# Side-chain substitutions in a minibinder for a CoA-binding domain-containing protein

The target was a CoA-binding domain-containing protein from Alphaproteobacteria.

Target sequence: MSVNHDRYDDAYLRRILRETKTIAMVGASANWNRPSYFAMKYLLDRGYRILPVNPAAAGQEIMGQKVYGSLEELPQKVDMVDIFRNSEAAGPITDAAIEHGAKVVWMQLGVRNDAAAERAEKAGLKVVMNRCPKIEHSRLSGTIEWHGIASGVISSKKRAL

Starting binder sequence: PYRSGVSHEDYNRLLAYFKKKFQRMFAEADRKGTTGEEFLRQYADHERQFDEAYEELVRLARQ

The two are predicted to dock like this:
């Protein structure tokens, strides 16, 4: 159980992103000038199902997706809990993700909580910290799909890794 | 190093640098009241800068 959280193998990230179908995005915002907005837009465009979670916005919609007040309120089990909150808040959110039965906890750029990561890994979850799933998906997709781009396939299509 | 040849250290530095640039862009937008099309253009420009910086790291790693 010794993933190095300062450096991730491409295989580790690729497997996570390829096997994820549904994402609870904790801290999602409808505000145009917030990082979670752009990450959500990208991931929706790539075919992920996004369940935004934000207590302050519960019952509203972001990009056509109903906002839930908590992980407990979600209508389905999600594969990944993606955390757009500070590192201290990531602790209890990670614990809620474990209780929910998620497979992955992903902490955004600038978000790291080693104690929470250890608890999640002991419970069998995979953890990524201090990374953006948009950036990693884009980088890894470029590695896999560069031949398609080079062949002149200009794609707005949603391709998984 | 990554499959591209880019070192983990260089990639982490790139991420840290652009995290600060994005944070600064968001903070300035709040301060100046930047909204709508202008903000989206600024965001897209920062994304382009990130992509270009990453591709430069890849290019240098393959020399």

All structures and binding outcomes here were predicted by computer rather than measured.

## N12T and F50I

Binder Asn12 in helix 1 became threonine and Phe50 in helix 2 became isoleucine. Their original contacts were unknown because the starting design could not be placed reliably on the target. Predicted affinity: worsened. The variant could not be placed either, leaving the loss unexplained. The starting design remained the baseline, the best design so far, which only an improved variant could replace.

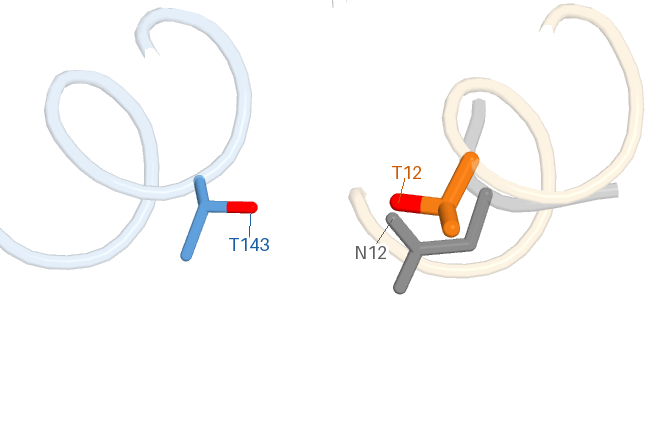
N12T near target Thr143, with the old binder overlaid on the new pose, the old side chain gray, the new one orange and the target blue. Only one of the repeated predictions is pictured each time, with dashes for its possible hydrogen bonds; the text follows the consensus of the predictions, so the two can differ.

## Y2L

Binder Tyr2, a loop residue whose contacts were likewise unknown, became leucine. Against the baseline, the computed outcome was a gain. The binder now took a defined position, with Leu2 against target Arg139, possibly using the arginine's hydrocarbon stem as a nonpolar surface. Y2L was carried forward.

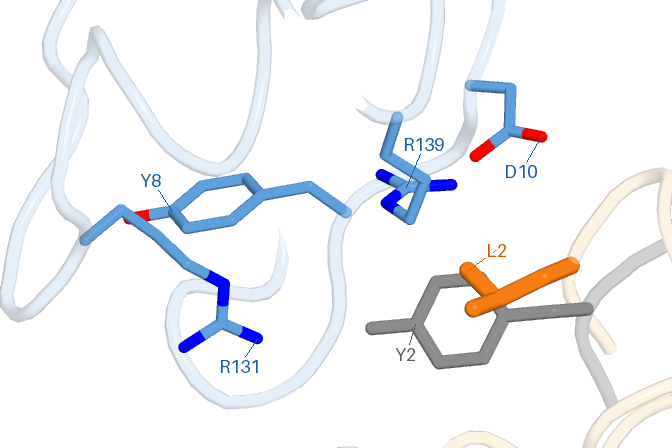
Y2L with target Tyr8, Asp10, Arg131 and Arg139.

## Y43L

Leucine replaced binder Tyr43 in helix 2, which lay against target Phe38 and hydrogen-bonded to target Lys134. In silico, Y43L lowered affinity sharply. The binding arrangement became uncertain again, suggesting that a hydrophobic side chain alone could not stand in for tyrosine's ring and hydroxyl.

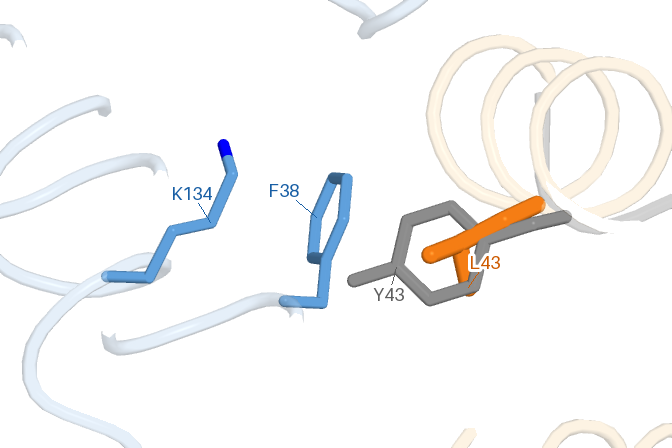
Y43L with target Phe38 and Lys134.

## H46Y

Binder His46 in helix 2, which had no lasting contact with the target, became tyrosine. Introducing H46Y left predicted affinity about the same. The larger ring found no steady partner either, which probably explained the result. The baseline kept histidine.

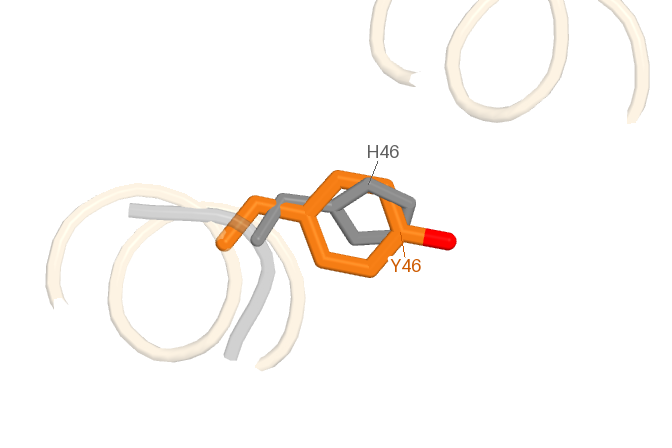
H46Y, with no target residue near enough to show.

## G36K

Binder Gly36 in helix 2, which only grazed target Trp32, became lysine. In the modelled complex, this was a strongly affinity-enhancing change. Lys36 rested on the tryptophan, the binder shifted, and its Leu15 lost contact with target Ile135. Lysine's long chain and positive charge plausibly suited the broad, electron-rich indole ring, to which glycine offered no side chain. G36K joined the baseline.

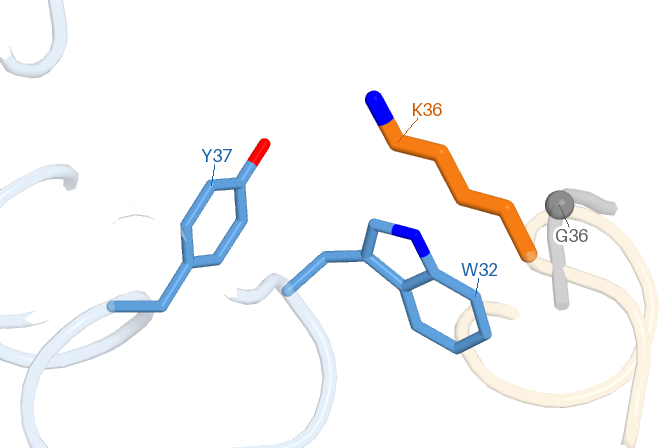
G36K with target Trp32 and Tyr37.

## T34E

Glutamate replaced binder Thr34, a loop residue that brushed target Trp32. Predicted affinity: essentially maintained. Glu34 touched the ring just as lightly, so the added charge apparently had little to act on. Threonine stayed.

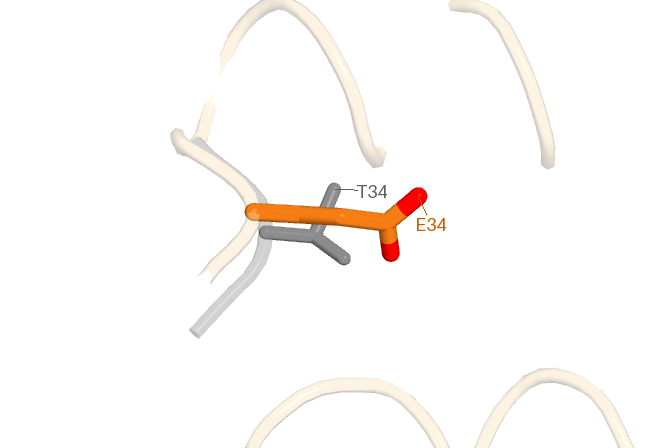
T34E, with no target residue in drawing range.

## F26L and L40K

Binder Phe26 in helix 1, which covered target Asn33, Arg34, Pro35 and Phe38, became leucine. Binder Leu40 in helix 2, also against target Phe38, became lysine. Relative to the baseline, the predicted outcome was a loss.

Leu26 reached only target Asn33 and Pro35, and Lys40 made no stable contact. The binder also lost its Leu2 contact with target Asp10 and its Asp30 salt bridge to target Arg34, although its Leu15 and Lys19 gained packing. Uncovering target Phe38 was a plausible cost, but neither substitution could be blamed alone.

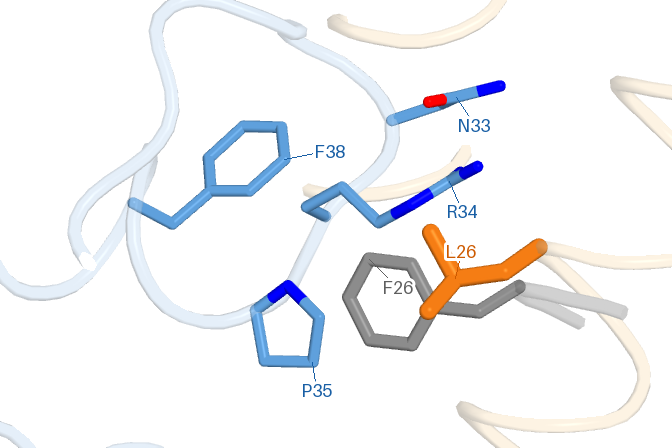
F26L with target Asn33, Arg34, Pro35 and Phe38.

## N12R

Binder Asn12, hydrogen-bonded to target Arg131 and the backbone of target Asp6, became arginine. In silico, N12R lowered affinity. The backbone bond survived, but the bond to Arg131 did not. Asparagine's side chain can accept a hydrogen bond from arginine, whereas a second arginine offers donors and a like charge, probably a poorer match.

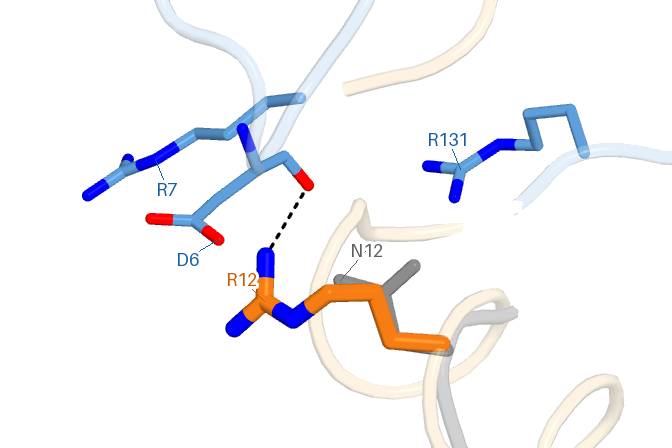
N12R with target Asp6, Arg7 and Arg131.

## Y11H

Histidine replaced binder Tyr11 in helix 1, which both packed against and hydrogen-bonded to target Glu136 and Arg139. Introducing Y11H greatly decreased predicted affinity. His11 kept only the packing on Arg139, and renewed contact between binder Leu15 and target Ile135 did not compensate. The shorter side chain likely could not reach tyrosine's hydrogen-bond partners.

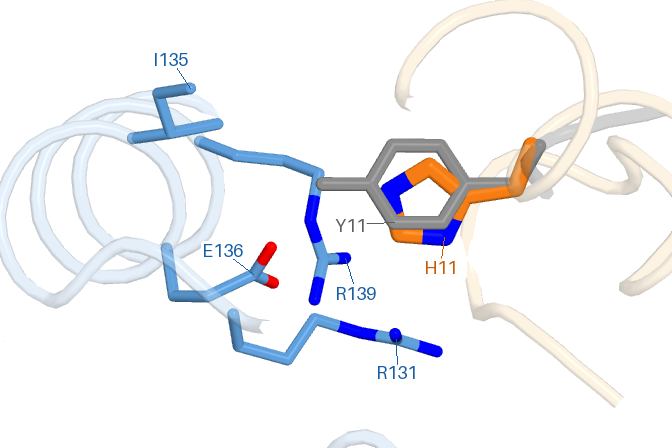
Y11H with target Arg131, Ile135, Glu136 and Arg139.

## F50S

Binder Phe50, which sat against target Ile135, became serine. For the modelled complex, this was a strongly affinity-reducing change. Ser50 had no steady target contact, and binder Leu2 left target Asp10, though binder Lys19 reached target Gly110. A small polar side chain presumably left the hydrophobic isoleucine uncovered.

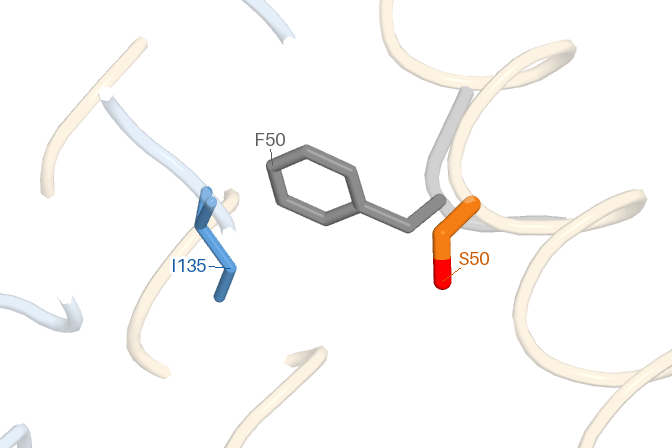
F50S with target Ile135.

## Y54M

Methionine replaced binder Tyr54 in helix 2, which leaned on target Arg139. Expected affinity: roughly maintained. Met54 only skimmed the arginine, suggesting that close packing here contributed little. The baseline retained tyrosine.

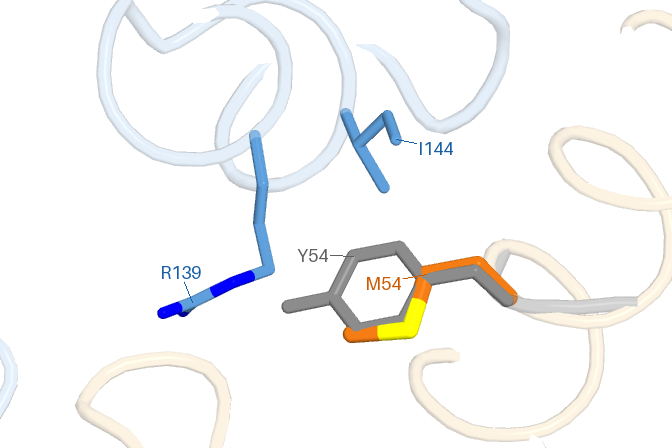
Y54M with target Arg139 and Ile144.

## Y43K and F50R

Binder Tyr43, the partner of target Phe38 and Lys134, became lysine, while binder Phe50, on target Ile135, became arginine. Compared with the baseline, the computed result was a loss.

Both long side chains preserved the packing, but Lys43 put a positive charge beside target Lys134 in place of a hydrogen bond. Elsewhere, contacts changed as they had with F26L and L40K, including the broken salt bridge to target Arg34. Repulsion and a charge on a hydrophobic patch may both have hurt, though the variant did not separate them.

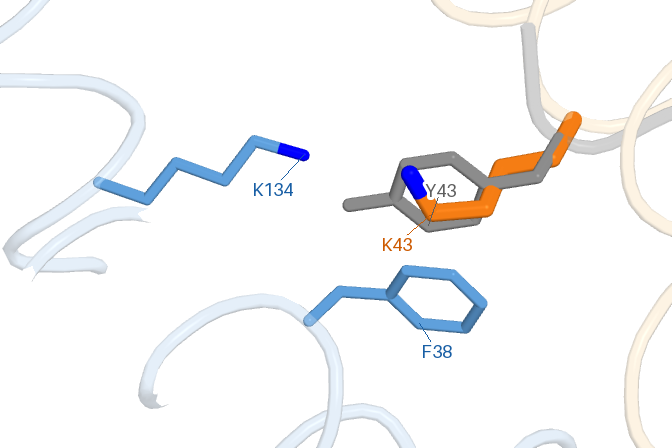
Y43K with target Phe38 and Lys134.

## L15V and F39V

Valine replaced both binder Leu15 in helix 1, which touched target Arg131, and binder Phe39 in helix 2, which nestled against target Trp32, Asn33 and Phe38. In silico, the pair lowered affinity steeply. No reliable binding arrangement remained. Valine's shorter reach and poorer fit in helices could have mattered at either position.

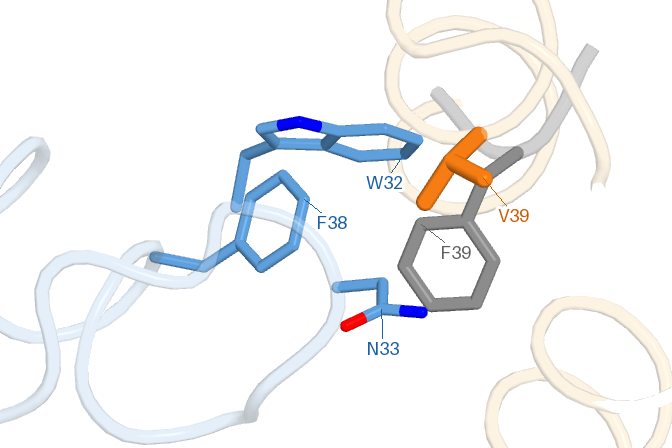
F39V with target Trp32, Asn33 and Phe38.

## L2N and R3A

Binder Leu2, against target Asp10 and Arg139, became asparagine, and its loop neighbour Arg3 became alanine. Arg3 had contacted target Asp10 through packing and a backbone hydrogen bond, while lying near the like charge of target Arg14. Introducing both left predicted affinity essentially unchanged.

The binder shifted. Asn2 packed against target Asp10 and hydrogen-bonded to its side chain and backbone, while Ala3 hardly reached it. Binder His8 gained a hydrogen bond to target Asp9, and binder Leu15 met target Leu109 and Ile135. Gains and losses seemingly cancelled, and neither substitution was kept.

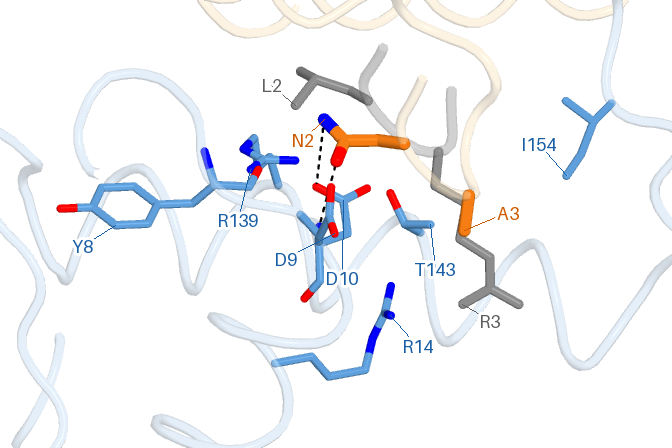
L2N and R3A with target residues including Asp9, Asp10, Arg14 and Arg139.

## R3D and F26S

Binder Arg3, beside target Asp10 and Arg14, became aspartate. Binder Phe26, over target Asn33, Arg34, Pro35 and Phe38, became serine. In the modelled complex, the pair was affinity-enhancing.

Ser26 hydrogen-bonded to target Asn33 and Arg34, including the Asn33 backbone, which leucine's side chain could not have done. Asp3 kept the backbone bond and packing with target Asp10, trading a like charge near target Arg14 for one near Asp10. Binder Tyr11 gained contact with target Arg131, and binder Leu15 with target Leu109 and Ile135. The new hydrogen bonds may have helped, but neither substitution was tested alone. Both entered the baseline.

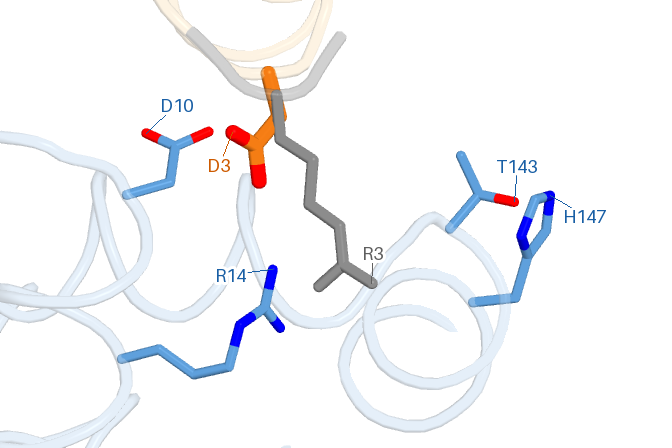
R3D with target Asp10, Arg14, Thr143 and His147.

## E47D

Aspartate replaced binder Glu47 in helix 2, which formed a salt bridge with target Lys134. Computed affinity: about the same. Asp47 preserved the bridge, suggesting that either length of acidic side chain sufficed. Glutamate stayed.

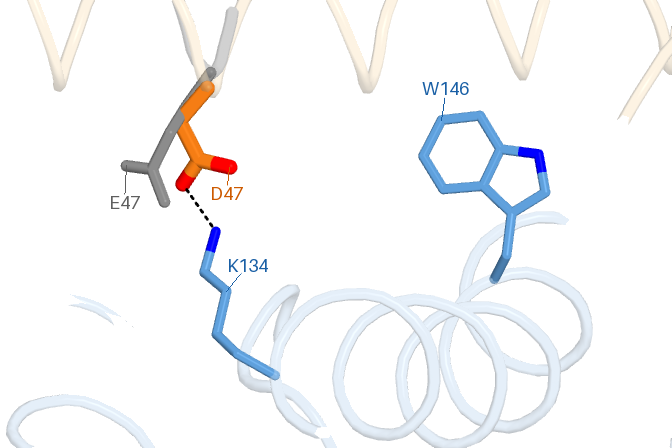
E47D with target Lys134 and Trp146.

## T34Q

Binder Thr34, still at the fringe of target Trp32, became glutamine. Against the baseline, the predicted outcome was a wash. Like glutamate earlier, glutamine made only glancing contact, probably too little to matter, and it was not adopted.

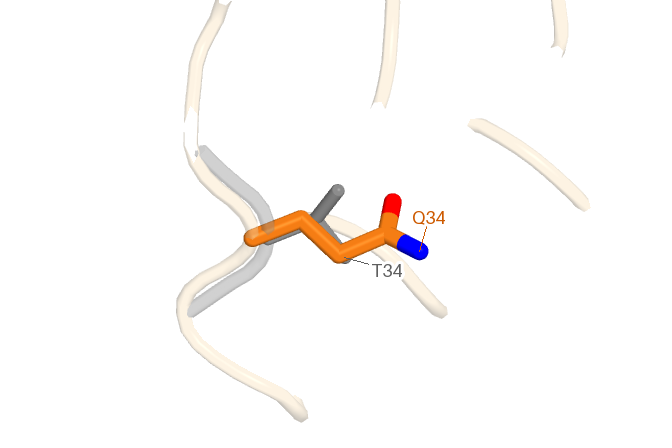
T34Q, with no target residue close enough to appear.

## The final design: Y2L, R3D, F26S and G36K

The best design overall carried these four substitutions. It had a confidently modelled interface and was predicted to bind far better than the start.

Final binder sequence: PLDSGVSHEDYNRLLAYFKKKFQRMSAEADRKGTTKEEFLRQYADHERQFDEAYEELVRLARQ

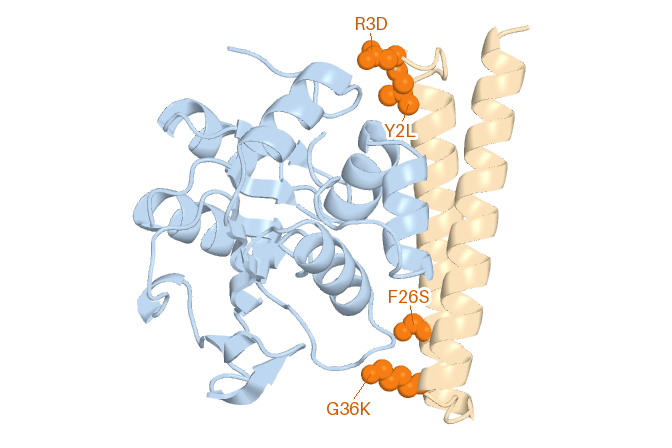
The whole final complex, with the target pale blue, the binder pale orange and the side chains from Y2L, R3D, F26S and G36K as orange spheres.

## What the predictions favored

The predictions favored aromatic anchors on the binder: Tyr11 bonding to target Glu136 and Arg139, Tyr43 spanning target Phe38 and Lys134, and Phe50 covering target Ile135. They also preferred a long lysine at binder position 36, which in the final design lay on target Trp32 and hydrogen-bonded to target Tyr37. Leucine beat tyrosine at binder position 2, and binder Asn12 suited target Arg131.

Less certainly, because the evidence came from paired substitutions, they supported keeping binder Leu15, Phe39 and Leu40 large and hydrophobic, and combining binder Asp3 with a small hydrogen-bonding Ser26 facing target Asn33 and Arg34. Binder positions 34, 46, 47 and 54 tolerated the replacements tried.

The changes to avoid, by these predictions, were shrinking the aromatic anchors, uncovering target Phe38 or Ile135 without compensating contacts, and placing positive charges beside target Arg131 or Lys134.